# Fitting an antibody around a histidine loop

A histidine sits in a loop just beyond a strand of our target, a DUF2188 domain-containing protein from an unclassified Mesorhizobium. The starting antibody Fv touches that loop, the nearby strands and a helical surface. All structures and binding effects here are computed, so only experiments could confirm them.

Target: MKQLQATGTWVLERHGCRIVVNEMPGGDYRYVAKVSLPGETDSIKGKDASEVVQKALMRVEIYGATKL

Starting design: VH: QVQLLESGGKLVKPGGSLRLSCAASGFTFSRYHMIWIRQAPGKGLEWISYIRNDGAYKIYADSLMGRFTISRDNAKNSLYLQMNSLRTEDTAVYYCARLKLQTNPDGLYVSVLDHWGQGTLVTVSS VL: DIVMTQSPLSLPVTPGEPASISCRSSQSFFELFGINPLEWYLQKPGQSPQLLIYLASNRFSGVPDRFSGSGSGTDFTLKISRVEAEDAGVYYCMQSLNDKRTFGGGTKVEIK

Predicted starting complex, target first:
């Protein structure tokens, strides 16, 4: 049985930083990732879900490594 | 060279408390997130807790039921695990491990457990 | 929690022969996010675990090229092309999709 994934919204959390990816049908960009870092937020947009997620993960992983 | 050394494991009666330490050397401890993992005798590995490099974000396995507290002292290069209300099922070798930022040729990033301590044995028995 | 299921539980191997270990995740990593945050660790007898593979298929520094990882989504495989005596131990997969990591139950590789 495949894992249960039912929506066009996905949530990841890394190092206490939250990534929320929404599928945005009918918009200029199919996918939007909102990245919540301590003290700031960022928005990453794209047509390819995997590229948007990979960029969001890069922001979170680099944030954890560089802030200290 | 990177070293992690756990200490403090001993025999404790059920209901007791124990504090484990993990001494780090050979790297800039304050830059690394840290994890505790345990292994009951003859059993597999179980992740139990995580602490971010700044100490401000901590998470625990649900199975711990709030009985354990992870902490770190970056000035002393030390990681700690305070264990309260110990039960026989907490009997295990306890490992500390560091998370290292790792990238691959495609530019993907992940944090991996690249170094583990040797472990310290906690025995909870009457 | 994400459940990681390994098979077989025990794998006796003659030196020089290949070995294959399976790991299945209760949740897909790839189809949703384009990543496979799946790692393989080896615990040799009497030792602490050591990292072999990260991101499903990338060998960690110093790991011999006889080890290879593959798979995506929910099904992952670790292969050893020619098992050596030093490869004996328990192999664990682990998902690192989120901060709450979970290990597979382990596969004990024994040298016959």
């Amino acid at each position: 049985m495949k894992q249960l994934q039912a929506t066009g919204t996905w949530v990841l959390e890394r190092h206490g930083c939250r990534i929320v990816v929404n599928e945005m049908p009918g918009g200029d960009y199919r996918y939007v990732a909102k990245v919540s870092l301590p003290g700031e937020t960022d928005s990453i947009k794209g047509k390819d879900a995997s590229e948007v997620v990979q960029k969001a993960l890069m922001r979170v992983e680099i944030y954890g490594a560089t802030k200290l | 060279q990177v070293q992690l050394l756990e200490s403090g494991g001993k025999l404790v009666k059920p209901g007791g408390s124990l504090r484990l330490s993990c001494a780090a050397s050979g790297f800039t401890f304050s830059r690394y997130h840290m994890i505790w993992i345990r292994q009951a005798p003859g059993k597999g590995l179980e992740w139990i807790s995580y602490i971010r490099n700044d100490g401000a974000y901590k998470i625990y396995a649900d199975s711990l039921m709030g009985r354990f507290t992870i902490s770190r002292d970056n000035a002393k290069n030390s990681l700690y695990l305070q264990m309260n209300s110990l039960r026989t099922e907490d009997t295990a070798v306890y490992y500390c491990a560091r998370l290292k930022l790792q990238t691959n040729p495609d530019g993907l990033y992940v944090s991996v457990l690249d170094h583990w301590g040797q472990g310290t044995l906690v025995t909870v028995s009457s | 929690d994400i459940v990681m299921t390994q098979s077989p539980l025990s794998l006796p191997v003659t030196p020089g022969e290949p070995a294959s270990i399976s790991c299945r995740s209760s949740q897909s990593f790839f189809e949703l996010f384009g990543i496979n945050p799946l790692e393989w660790y080896l615990q040799k007898p009497g030792q602490s675990p050591q990292l072999l593979i990260y991101l499903a298929s990338n060998r960690f520094s110093g790991v011999p090229d006889r080890f290879s990882g593959s798979g995506s989504g929910t099904d992952f495989t670790l292969k050893i092309s020619r098992v050596e005596a030093e490869d004996a131990g328990v192999y664990y997969c682990m998902q690192s999709l989120n901060d709450k990591r979970t290990f597979g139950g382990g596969t004990k590789v024994e040298i016959k």

Numbering runs sequentially along each chain. Binder residues are marked heavy-chain or light-chain, and their contact partners belong to the target. Each candidate is built from, and compared with, the best design so far.

## Candidate 1

Problem: How do heavy-chain D106S with light-chain F33A and S96T affect affinity?

Solution: Predicted affinity increases. In CDR-H3, heavy-chain S106 gains a backbone hydrogen bond to Q54, where aspartate had no stable contact. Light-chain A33 gives up W10 but keeps V53, and light-chain T96 preserves the backbone bond to R14. None can be credited alone, and all three carry forward.

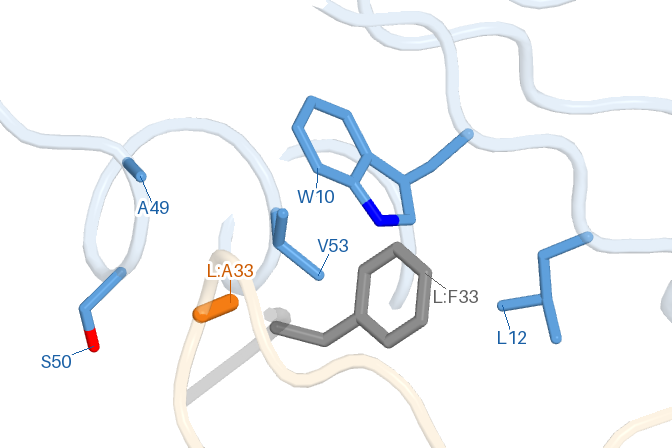
Light-chain F33A near W10 and V53, with the old side chain gray, the new one orange and target residues blue. Throughout, dashed lines are the polar contacts of just the one model drawn; only those that persist from model to model count as bonds in the text.

## Candidate 2

Problem: Is light-chain P37F, in CDR-L1, likely to gain or lose affinity?

Solution: It is predicted to gain. Proline only grazes R14, whereas phenylalanine rests against R14 and L57. The ring probably fills space between the target's strand and helix, burying nonpolar surface. It joins the best design so far.

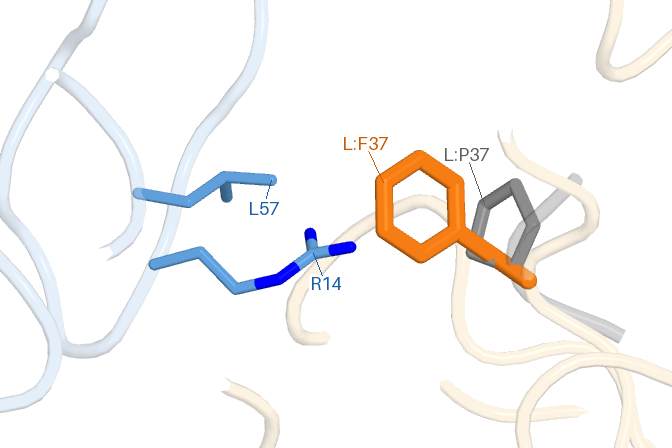
Light-chain P37F beside R14 and L57.

## Candidate 3

Problem: Should light-chain D99S enhance or reduce affinity?

Solution: It is expected to do neither. The CDR-L3 aspartate lies against R14 and hydrogen-bonds to the H15 and G16 backbone, while serine merely brushes E13 and R14. Those bonds may be worth little more than bonds to water. Aspartate stays.

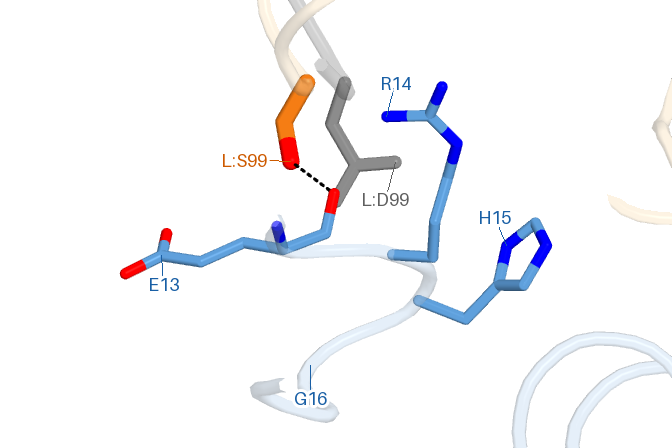
Light-chain D99S near E13, R14, H15 and G16.

## Candidate 4

Problem: Is heavy-chain S111W with light-chain L32I and T96I worth trying?

Solution: Probably not; binding is predicted to fall sharply. Heavy-chain W111 adds packing around H15 and E61, but heavy-chain H33 loses H15, perhaps through crowding. Light-chain I32 drops V21 and V53, and light-chain I96 loses the backbone bond to R14. All are discarded.

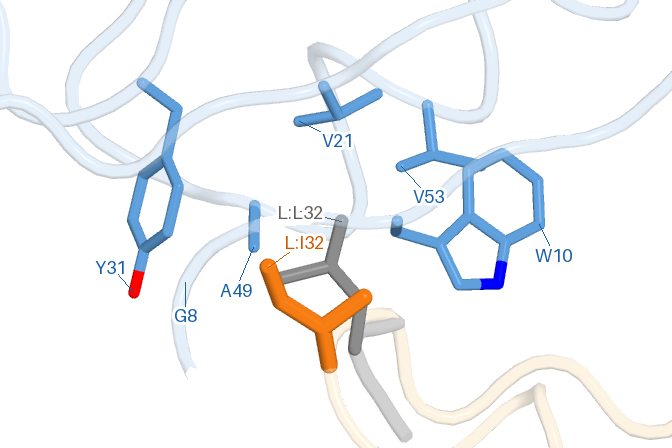
Light-chain L32I near W10, V21, Y31, A49 and V53.

## Candidate 5

Problem: What do heavy-chain R52S, Y109F and V110S do to affinity?

Solution: Predicted affinity drops steeply, so none is kept. In CDR-H2, serine appears too short to replace arginine's packing and hydrogen bond at H15. Heavy-chain F109 shifts from E61 and I62 toward Q54 and L57, while heavy-chain S110 loses a faint touch on E61.

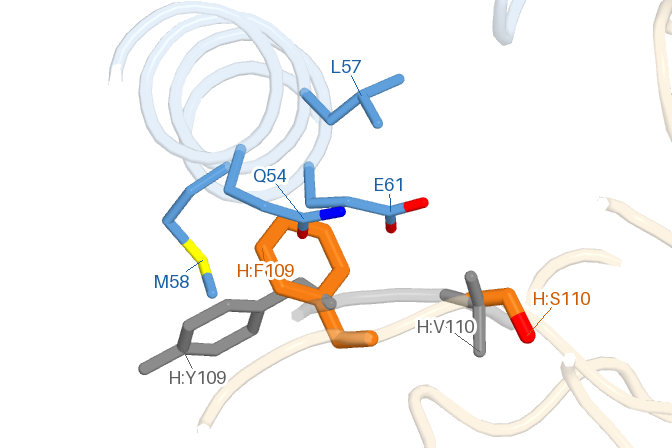
Heavy-chain Y109F and V110S near Q54, L57, M58 and E61, with the old binder laid onto the new pose.

## Candidate 6

Problem: Do heavy-chain L101P, L108T and V110T, all in CDR-H3, gain or lose affinity?

Solution: A gain is predicted. Heavy-chain T108 hydrogen-bonds to Q54, a polar partner that leucine only leaned against. Heavy-chain P101 gives up packing on E61 and A65, and heavy-chain T110 remains peripheral. Nearby, heavy-chain Y109 reaches L57 and heavy-chain S111 bonds to H15, although heavy-chain H33 loses its own bond there. The loop may simply sit better. All three carry forward, with credit shared.

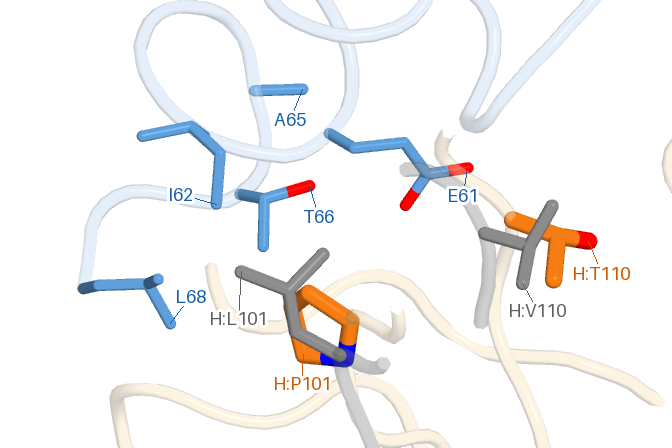
Heavy-chain L101P and V110T near E61, I62 and A65.

## Candidate 7

Problem: Is heavy-chain G107P with light-chain A33S and T96N affinity-enhancing or affinity-reducing?

Solution: It is expected to be strongly reducing. Proline may distort CDR-H3, since heavy-chain S106 loses its bond to Q54 and heavy-chain Y109 leaves L57. Light-chain S33 trades S50 packing for a backbone bond to Q54. Light-chain N96 still bonds to R14, but light-chain R101 brings a like charge close. The set is dropped.

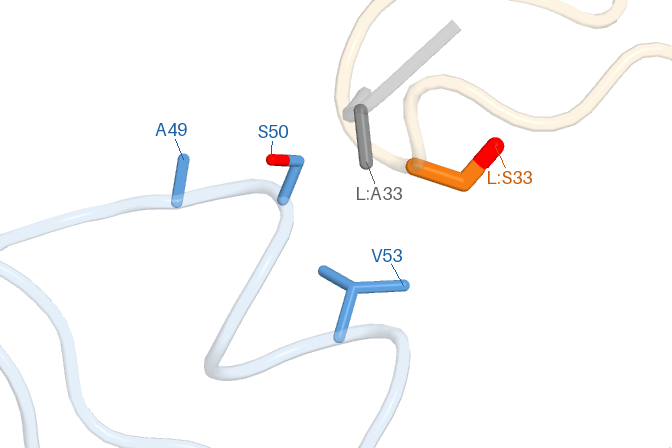
Light-chain A33S near A49, S50 and V53.

## Candidate 8

Problem: Would heavy-chain R31K, in CDR-H1, be worthwhile?

Solution: Not for binding; no real change is expected. Arginine rests on L68 and lysine hardly reaches it, suggesting that this contact adds little. Arginine remains.

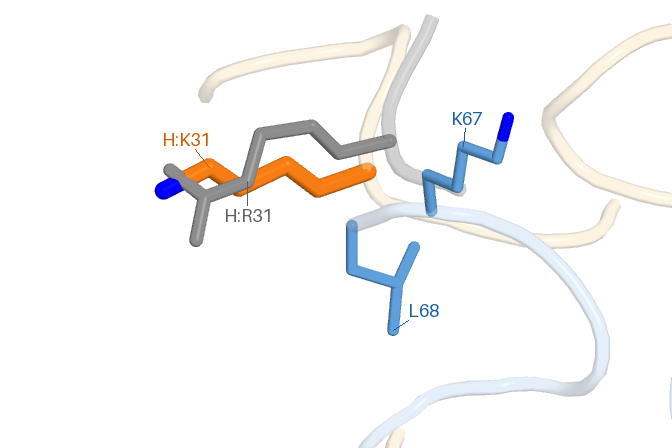
Heavy-chain R31K near K67 and L68.

## Candidate 9

Problem: What is the effect of heavy-chain Y57R with light-chain L32F and F37Y?

Solution: Predicted affinity decreases greatly. Heavy-chain R57 keeps G16 but loses H15. Light-chain F32 leaves the hydrophobic patch of W10, V21, Y31, A49 and V53, and light-chain Y37 loses L12 and L57. The bigger light-chain residues may not fit, though neither is tested alone. None is retained.

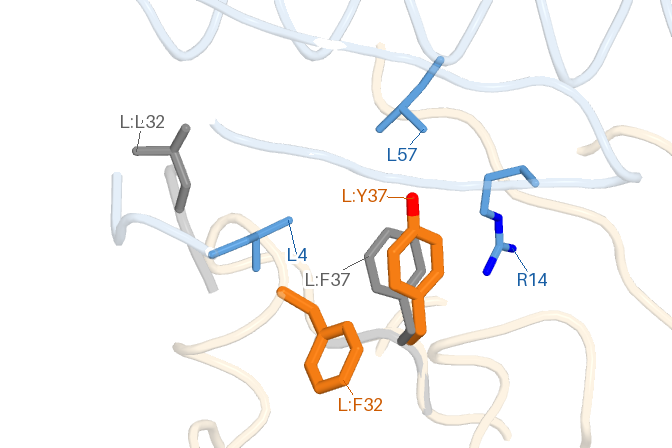
Light-chain L32F and F37Y with L4, R14 and L57, the old binder laid onto the new pose.

## Candidate 10

Problem: Will light-chain N98Q gain or lose affinity?

Solution: Likely neither; predicted affinity holds. The CDR-L3 asparagine only skims E13 and R14, and the longer amide only skims R14. With no benefit, it is set aside.

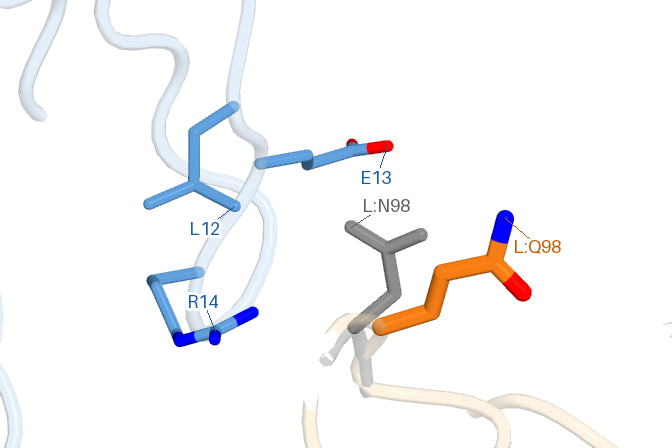
Light-chain N98Q near L12, E13 and R14.

## Candidate 11

Problem: Should heavy-chain P101M with light-chain N98K and D99K raise or lower affinity?

Solution: A large reduction is expected, and the set is rejected. Lysines near R14 could be repelled, but the complex cannot be placed reliably, so contacts offer no explanation.

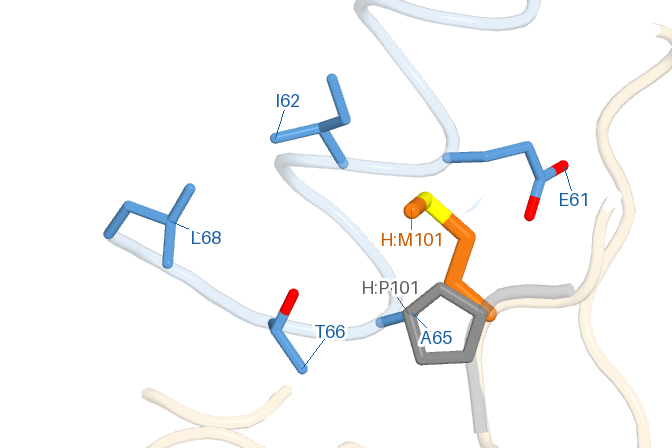
Heavy-chain P101M shown with E61, I62 and A65.

## Candidate 12

Problem: Is heavy-chain Y109L worth making?

Solution: Probably not; binding is predicted to weaken. Tyrosine spans L57, M58, E61 and I62 on the helix, while leucine holds only E61. Heavy-chain S111 also loses its bond to H15. The broad ring seems to cover this surface better, and it stays.

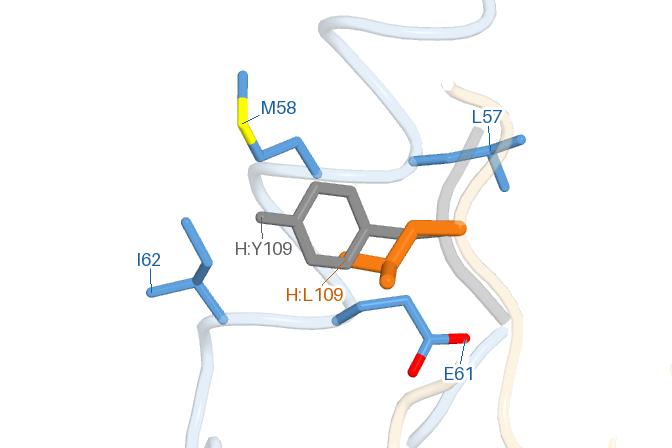
Heavy-chain Y109L beside L57, M58, E61 and I62.

## Candidate 13

Problem: How does affinity respond to heavy-chain R52T with light-chain L32W and L97D?

Solution: Predicted affinity decreases. Heavy-chain T52 touches H15 without arginine's hydrogen bond, and light-chain W32 misses V53. Light-chain D97 keeps its backbone bond to R14 and adds contact with M1, apparently too little to compensate. These substitutions go no further.

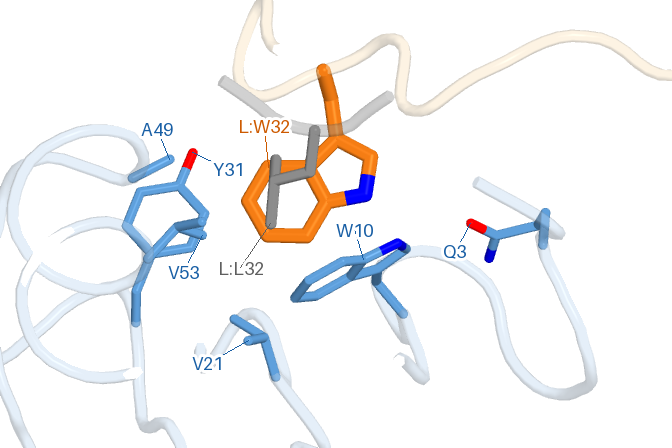
Light-chain L32W near W10, V21, Y31, A49 and V53.

## Candidate 14

Problem: Is a gain or a loss likely from heavy-chain R52S and S111T with light-chain E31R?

Solution: A large loss is predicted, so all are dropped. Both original heavy-chain residues hydrogen-bond to H15, while light-chain E31 just grazes W10. No trustworthy pose emerges to show what goes missing.

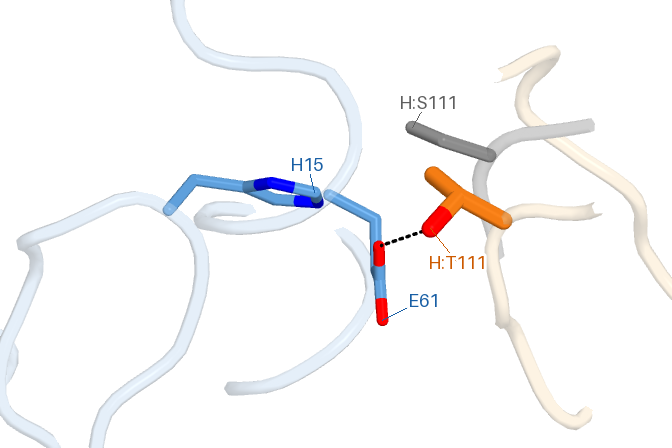
Heavy-chain S111T shown with H15 and E61.

## Candidate 15

Problem: Does heavy-chain K100S enhance or reduce affinity?

Solution: Neither is expected. At this CDR-H3 position, both lysine and serine lack a lasting contact with the target, which probably explains the indifference. Lysine is kept.

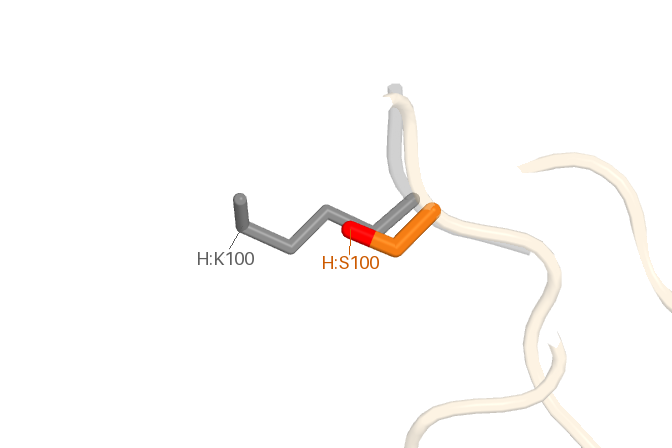
Heavy-chain K100S, with no target residue close enough to draw.

## Candidate 16

Problem: Are heavy-chain P101N, G107D and Y109K worth a try?

Solution: Probably not; weaker binding is predicted. Heavy-chain N101 and D107 stay marginal, like the residues they replace. Heavy-chain K109 lies along M58, E61 and I62 but misses L57, perhaps because a slender, charged side chain covers the helix poorly. None carries forward.

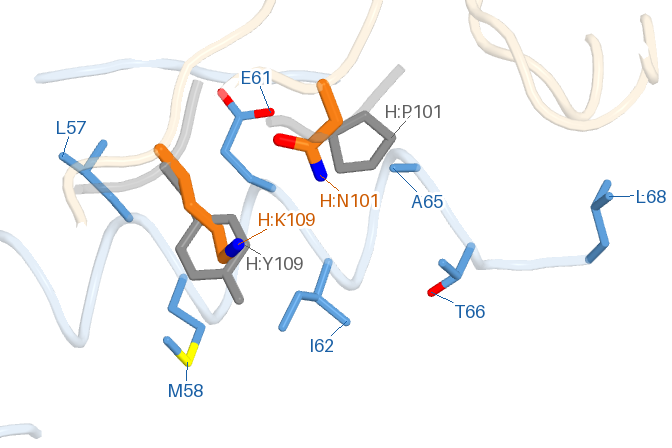
Heavy-chain Y109K and P101N near L57, M58, E61, I62 and A65.

## Candidate 17

Problem: What effect do heavy-chain R52D, Y57S and Y109V have?

Solution: Predicted affinity falls a long way. Heavy-chain D52 abandons H15 for a salt bridge with K67, heavy-chain S57 scarcely reaches H15 and G16, and heavy-chain V109 loses I62. The new ion pair seems a poor exchange for that coverage, and the set is discarded.

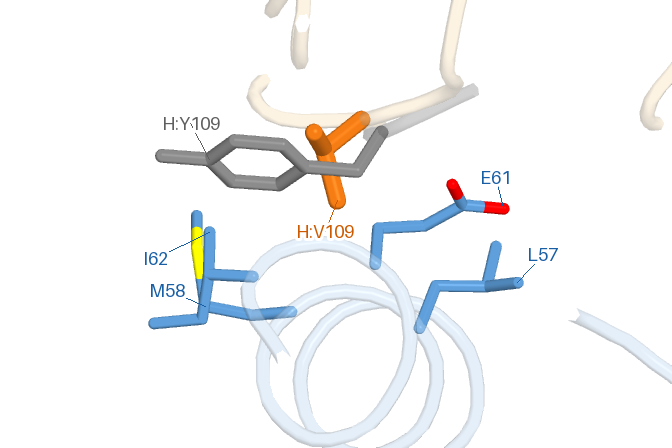
Heavy-chain Y109V beside L57, M58, E61 and I62.

## Candidate 18

Problem: Is light-chain D99E likely to gain or lose affinity?

Solution: Predicted affinity is about level. Glutamate keeps the R14 contact and the H15 backbone bond, loses G16, and packs against the like-charged E13. Serine's similar result suggests some tolerance here. Aspartate stays.

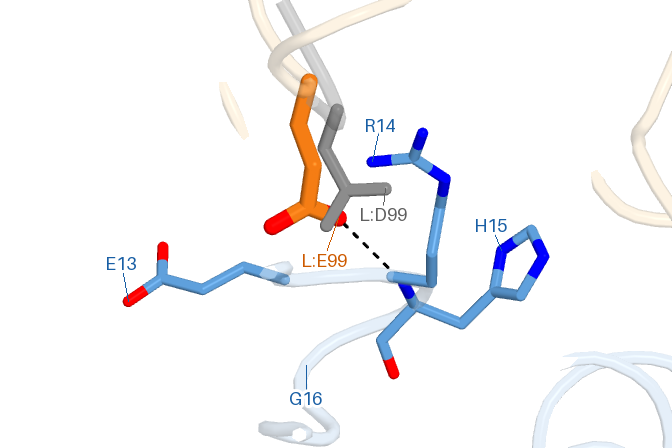
Light-chain D99E near E13, R14, H15 and G16.

## The resulting design

Candidate 6 is the overall best, combining heavy-chain L101P, D106S, L108T and V110T with light-chain F33A, P37F and S96T. It is predicted to bind far better than the start, with moderate confidence in the modelled interface.

Final design: VH: QVQLLESGGKLVKPGGSLRLSCAASGFTFSRYHMIWIRQAPGKGLEWISYIRNDGAYKIYADSLMGRFTISRDNAKNSLYLQMNSLRTEDTAVYYCARLKPQTNPSGTYTSVLDHWGQGTLVTVSS VL: DIVMTQSPLSLPVTPGEPASISCRSSQSFFELAGINFLEWYLQKPGQSPQLLIYLASNRFSGVPDRFSGSGSGTDFTLKISRVEAEDAGVYYCMQTLNDKRTFGGGTKVEIK

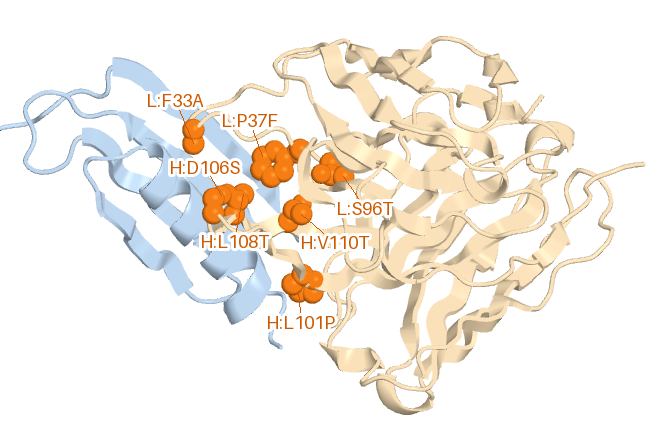
The whole final complex, with the target pale blue, the binder pale orange and side chains that differ from the start as orange spheres.

## What this target wants

The predictions favor aromatic side chains on the helix: phenylalanine at light-chain 37, bridging L12, R14 and L57, and tyrosine at heavy-chain 109, covering L57, M58, E61 and I62. Single substitutions support both.

Evidence from combined substitutions favors surrounding H15 with a long hydrogen-bond donor at heavy-chain 52, an aromatic at heavy-chain 57 and a small hydroxyl at heavy-chain 111. It also favors leucine at light-chain 32 for the W10 patch and small polar residues at heavy-chain 106 and 108 near Q54, while light-chain 96 and 97 hold R14 through their backbone.

Heavy-chain 31 and 100 and light-chain 98 and 99 tolerate the single changes tried. The predictions discourage removing the ring at heavy-chain 109 and, less certainly, shortening heavy-chain 52, enlarging light-chain 32, putting proline at heavy-chain 107 or adding positive charge beside R14.